A nanobody on the McjB C-terminal domain: a residue-by-residue walk-through

The target is a bacterial protein annotated as a microcin J25-processing protein McjB C-terminal domain-containing protein. Proteins of this family help mature lasso peptides such as microcin J25. The sequence used here may be one domain of a longer protein.

Target sequence: MPGRRASRARALAVRRDGAGMRHRAPDWAFLLASSDAPEPPPVSMPLRARAAVHAARALWMLRKHGWGPAHRYLQQLRPVSGSDRYTALPPPVAIRLARQEILWSQLVLRILEPNGLCLPRSFSLAVYLSALGLPCEVTVARELCSSNPEYSFHSWAELHGEVLNDTAAVKQGFKVLQRVSAHALAARGGSTHPAQR

The binder is a nanobody, a single antibody domain that reaches its target mainly through three loops, CDR1, CDR2 and CDR3. Its residues are numbered sequentially along the chain shown, not by an antibody scheme.

Starting nanobody: QVQLQESGGGLVQPGGSLRLSCAASGSDLGNYIMGWYRQVPGKERELVATIFSEGLTDFADSARGRFTISRGNAKNTVYLQMNNLKPEDTAVYYCWSPNIFSPDGATWGQGTQVTVSS

In silico complex, binder last:
């Protein structure tokens, strides 16, 4: 279990990310236990490896060239071959798959950016999932009430409106400044129908 | 290592205008998030304006409609154009850039004083 139980204490969990400190994952083991979405198709290790290469390249671009070229890499990203079965998943199934795949994205981040902060973390997850055909979006936002510059900005990943790598409460304390997603997938991420079992 | 130096502060009458400059050494600012904060003595710093790569901008409510933020042609300079200045805008203005890869926070300039008389 993550040692930061205070993650449900809405204000504290996001403040360290805004200060550029390492963001920790929520205690998602409890959240997974109650999912009623159908089991998603498995992701093969070769597909994970190819998505991981994209995530690694994107992180390298972010470090080497900054946010400008990096976010354009995500915008121009096309899903890897063999991912067609994931691009059309109903939103509840897609979200369940995305949550299962967070671990693999976190492994890439831990290897390449062990002190990774909220933007590198959410960006690498969005690239990884987009490479698998899931229309994941990076949100960059500013804190509404912070007087401390180190807590001014936060970033998280969303899929079909669901926050993946933070609590849902982050949407309430921040003003959204930018949303970035792959152009090839943007229509799927913006258009939703009620999910059916 | 990025170093930031502000300039352009001074004394101005209410309703007047000033243009602050932030010059960077050692890096191309066009690829990074940059911003301006201000601090009234005895109070905490507050965000004034932010500029993202490719020109996306954001402003505090107190600055919106009066201030503009932009990058220079070479992208190693950021400008804050302040119009219709009010006495409440009197503060030390700091250029700032977050460090998205280090928990030790942001790079700050040394600050430039803006005083709006009366």
């Amino acid at each position: 279990m993550p040692g930061r139980r205070a993650s449900r204490a809405r204000a504290l969990a996001v403040r360290r990310d805004g200060a550029g400190m390492r963001h920790r994952a929520p205690d998602w083991a409890f959240l997974l236990a109650s999912s009623d979405a159908p089991e998603p198709p498995p992701v093969s290790m070769p597909l994970r490896a190819r998505a991981a290469v994209h995530a690694a390249r994107a992180l390298w671009m972010l470090r080497k060239h900054g946010w400008g070229p990096a976010h354009r890499y995500l915008q121009q990203l096309r899903p890897v071959s063999g991912s067609d079965r994931y691009t059309a998943l109903p939103p509840p199934v897609a979200i369940r798959l995305a949550r299962q795949e967070i671990l693999w994205s976190q492994l890439v981040l831990r290897i390449l950016e062990p002190n990774g902060l909220c933007l590198p973390r959410s960006f690498s997850l969005a690239v990884y999932l987009s490479a698998l055909g899931l229309p994941c979006e990076v949100t960059v936002a500013r804190e509404l009430c912070s007087s401390n510059p180190e807590y001014s900005f936060h970033s998280w990943a969303e899929l079909h409106g669901e926050v993946l790598n933070d609590t849902a409460a982050v949407k309430q304390g921040f003003k959204v400044l930018q949303r970035v997603s792959a152009h090839a997938l943007a229509a799927r991420g913006g258009s939703t129908h009620p999910a059916q079992r | 290592q990025v170093q930031l130096q502000e300039s352009g502060g001074g004394l101005v009458q209410p309703g007047g205008s000033l243009r602050l400059s932030c010059a960077a050494s050692g890096s191309d600012l066009g690829n990074y998030i940059m911003g301006w904060y201000r601090q009234v003595p005895g109070k905490e710093r507050e965000l004034v304006a932010t500029i993202f790569s490719e020109g996306l901008t954001d402003f505090a409510d107190s600055a919106r409609g009066r201030f503009t933020i932009s990058r220079g042609n070479a992208k190693n300079t950021v400008y804050l154009q302040m119009n219709n200045l009010k006495p409440e805008d009197t503060a030390v203005y700091y250029c700032w850039s977050p460090n998205i890869f280090s928990p030790d926070g942001a790079t700050w300039g040394q600050g430039t004083q803006v005083t709006v008389s009366s």

Every structure and every outcome below was computed by a model; none was measured in a laboratory.

The target site combines three surfaces. Helical residues include L62, R63, H65, W67, H71 and R72. Strands supply V140, R142, F153, K175 and L177, and loops add E113, N115, L117 and E150. The site is therefore partly greasy and partly charged, with several positive side chains. In the starting model, the binder's CDR1 residue N31 bonded to the backbone of target H65. In CDR2, E54 formed a salt bridge with target R72, and D58 formed salt bridges with target R142 and K175. In CDR3, I100 and F101 covered target L62, while W96 lay against target F153. This design was the first incumbent.

Trial 1 made two CDR3 substitutions, F101→Q and S102→L. The variant ranked worse than the incumbent, which was kept. F101 had rested against target L62, R63, E113 and P120, while S102 only grazed L117. The model gave no reliable placement for the variant, so its new contacts are unknown. A likely factor is that glutamine, smaller and polar, covered this surface less well than an aromatic ring, though the two changes were not separated.

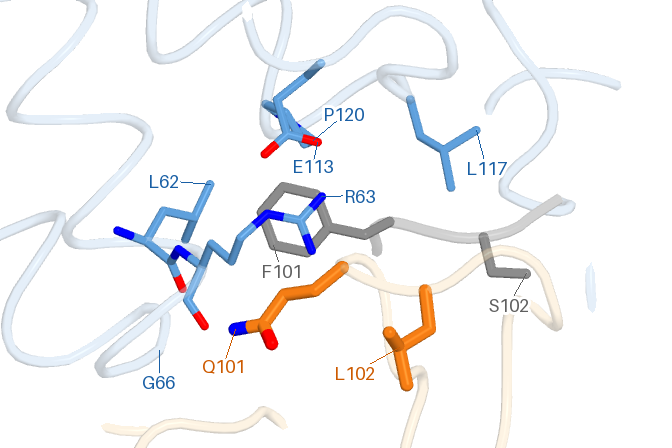
Close-up of F101→Q and S102→L laid onto the earlier design's pose, with old side chains gray, new ones orange, and target residues L62, R63, G66, E113, L117 and P120 blue. Each close-up shows one of several predicted models, with close polar atoms joined by dashes; the text follows the consensus of the predictions, so the two can differ.

Trial 2 combined Y32→H in CDR1, F52→Y and L56→R in CDR2, and N99→T in CDR3. It underperformed the incumbent in silico, so none was carried forward. Before the change, Y32 touched target G66, F52 sat on V140 and L177, L56 covered Q178, and N99 met L117 only lightly. No dependable pose was available afterward. L56→R brought a positive charge to a site already rich in them, which may have hurt, but the four effects cannot be told apart.

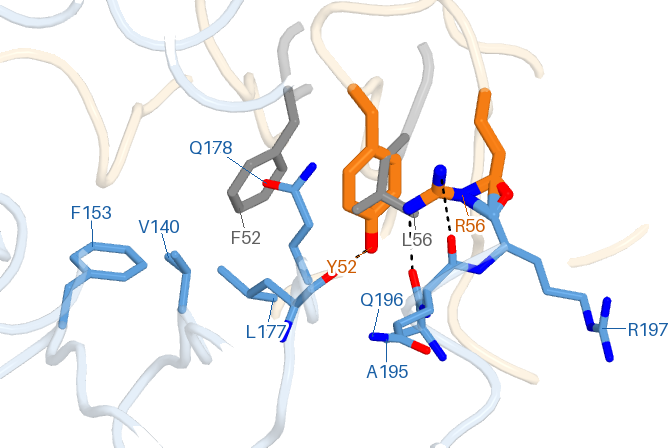
Close-up of L56→R and F52→Y, with target residues V140, F153, L177, Q178, A195, Q196 and R197.

Trial 3 tested S53→E and E54→L in CDR2 with W96→F and P103→R in CDR3. Predicted binding was reduced, and the incumbent stayed. S53 had lain lightly near target W67, G68 and H71, and P103 near L117; W96 had covered F153. The clearest chemical loss was at E54, whose salt bridge with target R72 leucine cannot make. That probably contributed, but with no trusted model of the variant, the blame cannot be divided.

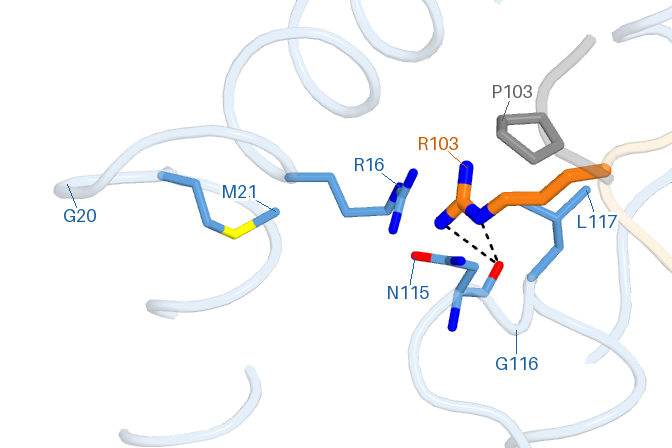
Close-up of P103→R, with target residues R16, G20, M21, N115, G116 and L117.

Trial 4 brought together T50→G and D58→W in CDR2 and N99→I and I100→L in CDR3. It ranked far worse than the incumbent, and all four were dropped. T50 had touched target F153, I100 had covered L62 and L119, and N99 had grazed L117. D58 had paired with target R142 and K175. Tryptophan carries no negative charge to answer those two, a plausible reason for much of the fall, although the variant had no convincing pose to check.

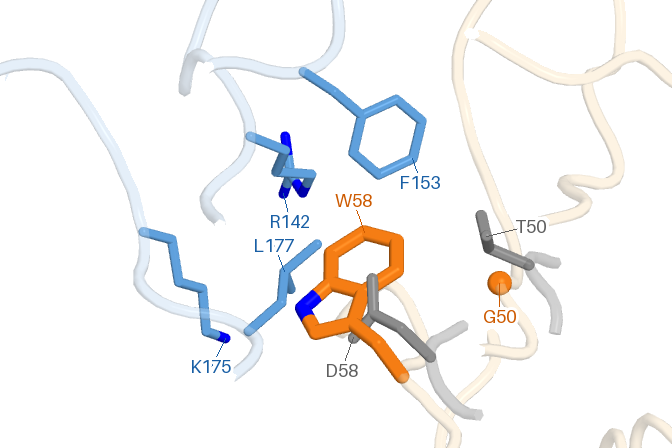
Close-up of D58→W and T50→G, with target residues R142, F153, K175 and L177.

Trial 5 changed two CDR3 residues, N99→S and G105→P. The pair ranked better than the incumbent and became the new one. Neither site explains the gain directly: S99 made only light contact with target L117 and E150, and P105 had no steady contact. The modelled pose shifted, bringing L47 and P98 onto target F153 while W96 left it and I100 left L62. Proline is stiffer than glycine, which may have helped hold the loop, but this remains a guess.

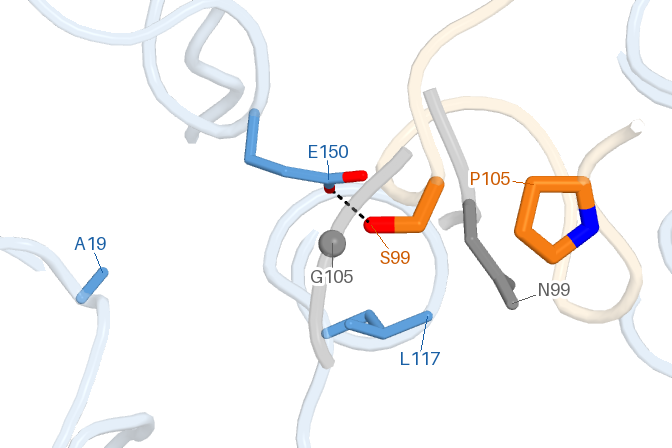
Close-up of N99→S and G105→P, with target residues A19, L117 and E150.

Trial 6 paired I33→R in CDR1 with I100→L in CDR3. Computed binding went down by a large margin, and the incumbent was retained. I33 had rested on target W67, and I100 now lay against C118, F153 and H154. Replacing a greasy side chain with a charged one at 33 likely suited this surface poorly. No secure pose was predicted, and the test does not isolate I100→L.

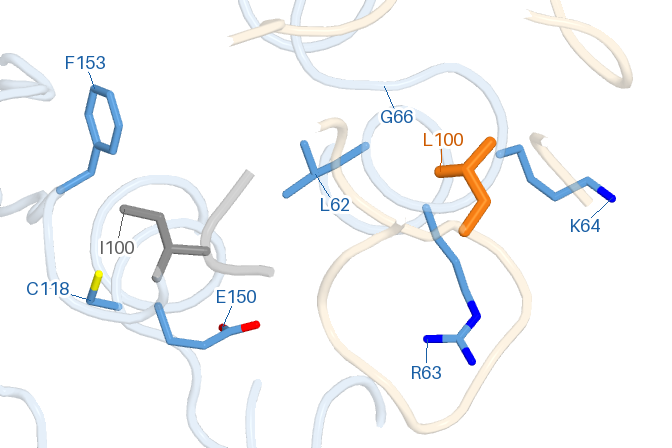
Close-up of I100→L laid onto the earlier design's pose, with target residues L62, R63, K64, G66, C118, E150 and F153.

Trial 7 joined D58→I in CDR2 to S99→K in CDR3. The combination was predicted to be strongly deleterious, and the incumbent did not change. D58 was still paired with target R142 and K175 and also touched L177; S99 made only light contacts. Isoleucine could meet L177 but could not balance the positive charges, a likely part of the loss. The variant's own contacts could not be modelled with confidence.

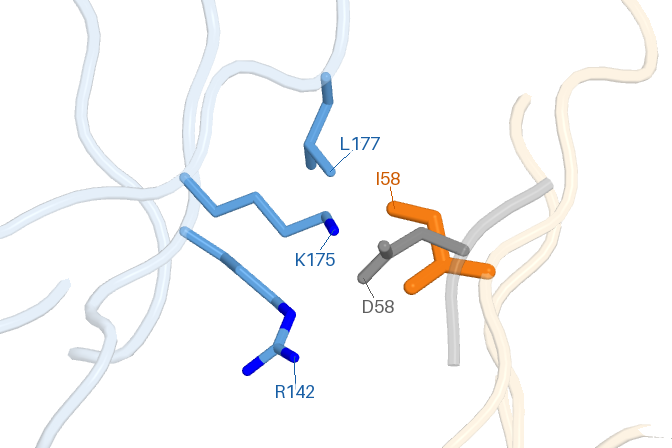
Close-up of D58→I, with target residues R142, K175 and L177.

Trial 8 replaced two glycines, G30→I in CDR1 and G55→D in CDR2. This variant far outperformed the incumbent in silico and took its place. Neither glycine had held a steady contact. I30 still had none, whereas D55 formed a salt bridge with target R72, an attraction of opposite charges that probably helped. The pose also shifted: F52 reached F153, L56 reached L177, and I33 moved off W67. The benefit therefore cannot be credited to D55 alone.

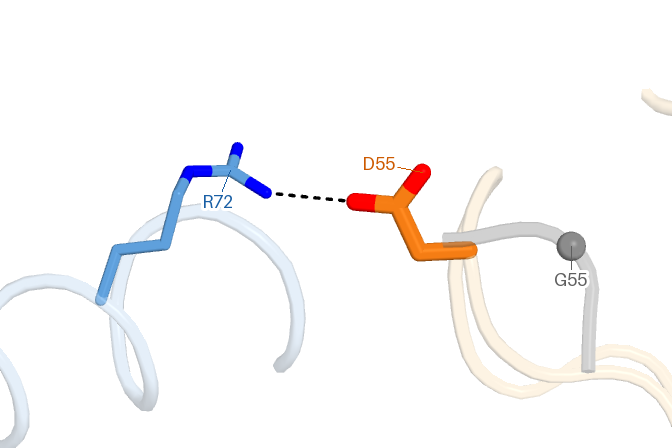
Close-up of G55→D, with target residue R72.

Trial 9 made four substitutions: I33→L in CDR1, F52→L in CDR2, and P98→K and A106→G in CDR3. Together they ranked better, and the variant became the incumbent. L33 now lay against target F153, and L52 touched W67 and F153 after F52 had covered V140, F153 and L177. K98 gained a salt bridge with target E150, where proline had made no steady contact; this pairing of opposite charges may have contributed. G106 kept the backbone hydrogen bond to E150 that A106 had made. In the shifted pose, I30 reached H65 and G66.

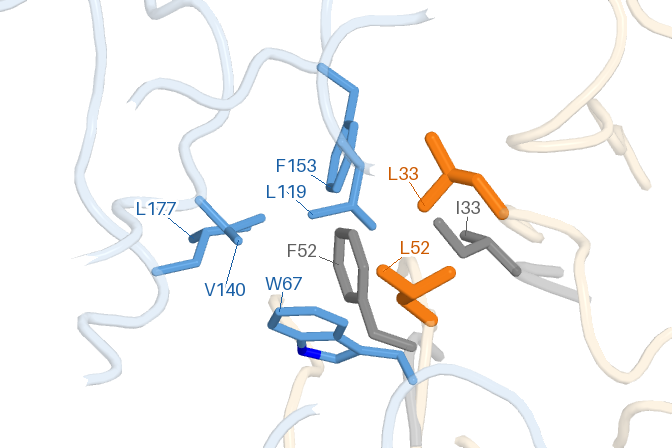
Close-up of F52→L and I33→L, with target residues W67, L119, V140, F153 and L177.

Trial 10 placed larger side chains in CDR3 with S102→F and G106→H. It ranked worse than the incumbent, so both were discarded. H106 actually gained contacts, bonding to target E150 and to the backbone of Y151, while F102 only brushed R63, N115 and L117. Elsewhere, K98 lost its salt bridge with E150 and W96 left P149 and E150. Those losses may have outweighed the gains.

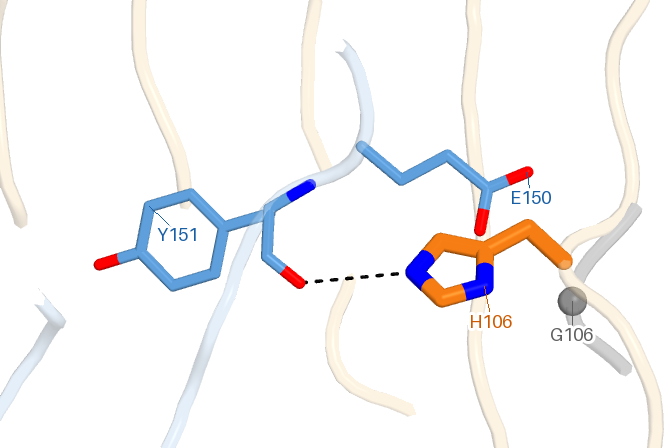
Close-up of G106→H, with target residues E150 and Y151.

Trial 11 tried L33→E in CDR1 and L56→F in CDR2. Predicted binding was greatly reduced, and the incumbent was kept. On paper, E33 looked productive: it paired with target R142, bonded to S152 and still touched F153. F56 kept W67, V140 and L177 but lost Q178. These contacts do not account for so large a drop, a reminder that a new salt bridge does not guarantee a better predicted binder.

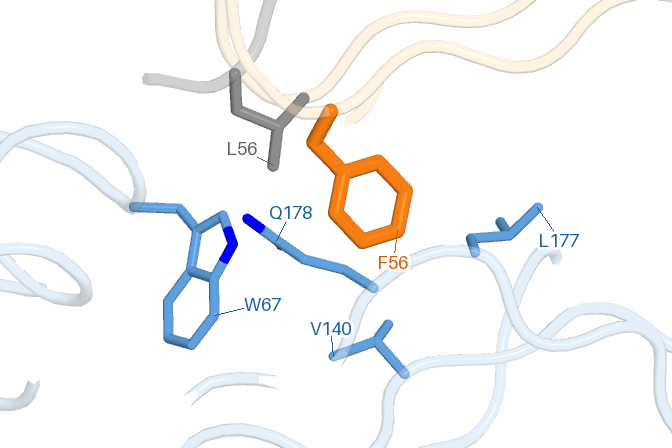
Close-up of L56→F, with target residues W67, V140, L177 and Q178.

Trial 12 introduced L52→F and F59→W in CDR2 with S99→V and I100→N in CDR3. It ranked far worse, leaving the incumbent in place. F52 touched W67, L119 and F153, more than L52 had. W59 and V99 added little. N100, however, gave up the greasy contact I100 had made with target L62, and the shifted pose cost N31 its contacts with R63. Polar asparagine was probably a poor match for L62, though three other changes came with it.

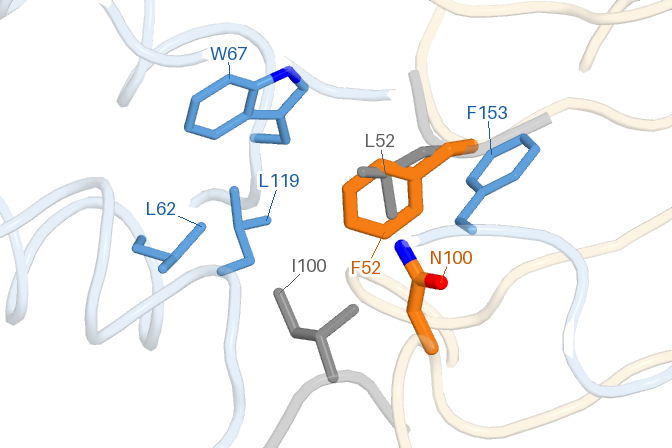
Close-up of L52→F and I100→N, with target residues L62, W67, L119 and F153.

Trial 13 changed I30→G in CDR1, D55→F in CDR2, and P105→G and G106→P in CDR3. The set was predicted to be markedly deleterious, and the incumbent survived. F55 still lay against target H71 and R72, but could not keep D55's salt bridge with R72. G30 gave up most of I30's contact with H65 and G66, and P106 lost the backbone bond to E150. The missing charge pair is a reasonable partial explanation, not an isolated one.

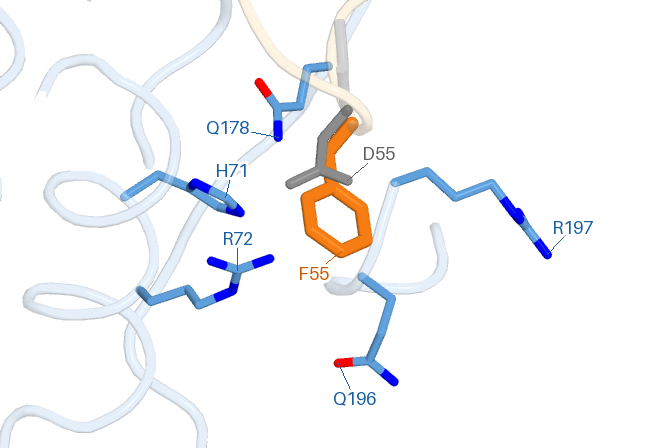
Close-up of D55→F, with target residues H71, R72, Q178, Q196 and R197.

Trial 14 tested L29→I in CDR1 and P103→S in CDR3. Predicted binding was essentially unchanged, and the incumbent was retained. Residue 29 had no steady target contact in either form. P103 had rested on target N115, while S103 touched N115 and L117 only lightly. The small change in contact fits the flat result.

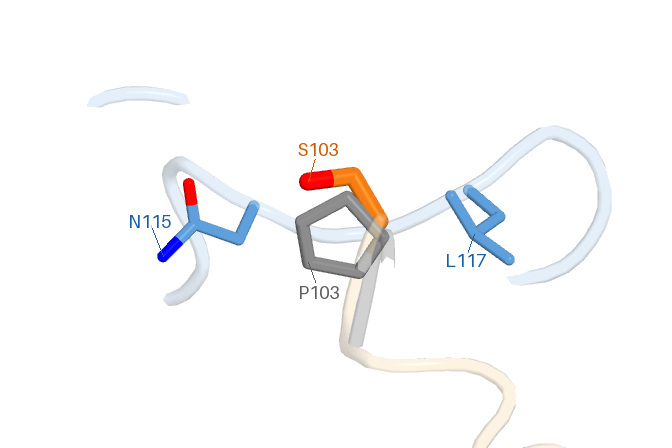
Close-up of P103→S, with target residues N115 and L117.

Trial 15 combined S53→G in CDR2 with P105→I in CDR3. The prediction was neutral, so the incumbent again stayed. G53 touched target W67 less than S53 had, while I105 made fuller contact with E150. D55 lost its salt bridge with R72, but neighboring E54 formed one instead. That exchange of one acid for another may help explain why the ranking held.

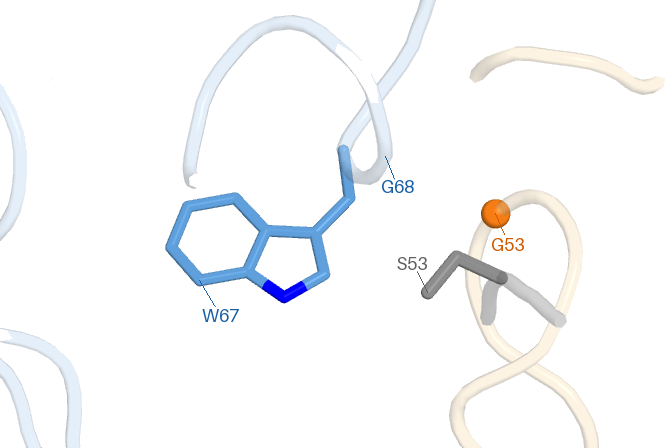
Close-up of S53→G, with target residues W67 and G68.

The best design overall was therefore the one from trial 9, which also carried the substitutions of trials 5 and 8. It ranked far better than the starting nanobody, and its modelled interface was confident.

Final nanobody: QVQLQESGGGLVQPGGSLRLSCAASGSDLINYLMGWYRQVPGKERELVATILSEDLTDFADSARGRFTISRGNAKNTVYLQMNNLKPEDTAVYYCWSKSIFSPDPGTWGQGTQVTVSS

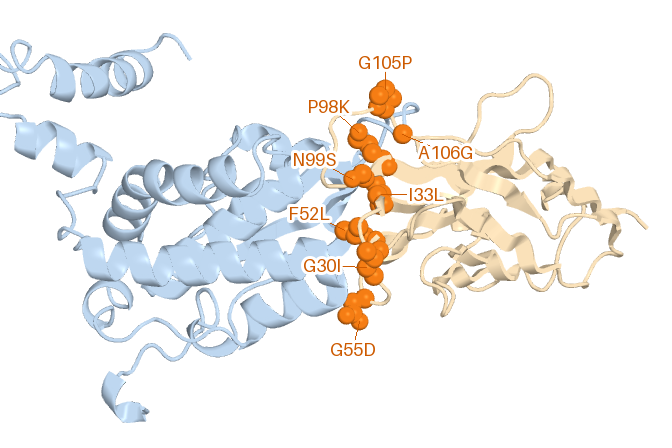
The whole final complex, with the target pale blue, the binder pale orange, and side chains that differ from the start shown as orange spheres.

Taken together, the predictions favor a binder that matches both the greasy and the charged parts of this target. Acids belong in CDR2: D58 faces target R142 and K175, and both uncharged replacements came in variants that ranked far worse. Another acid should reach R72, from position 55 or possibly 54. In CDR3, K98 offers the opposite charge to target E150, though its benefit was never isolated.

Greasy side chains suit positions 33, 52, 56, 100 and 101, which cover parts of the surface formed by L62, W67, V140, F153 and L177. Leucine at 33 and 52 is supported only as part of a group. At 33, both charged replacements appeared in far worse variants; at 101, the predictions favor keeping the aromatic ring. Size alone is no guide, since variants with phenylalanine at 52 or 56 in the later design also fell far behind. At 106, glycine keeps a backbone bond to E150, and the bulkier or stiffer alternatives came in losing combinations. Positions 29, 53, 103 and 105 tolerated the mild changes of the last two trials.

What the predictions advise against is removing the acids that face R142, K175 and R72, adding positive charge beside them, or putting polar groups where L62 needs cover. Most substitutions were tested in groups, so these are preferences to test one at a time, not settled rules.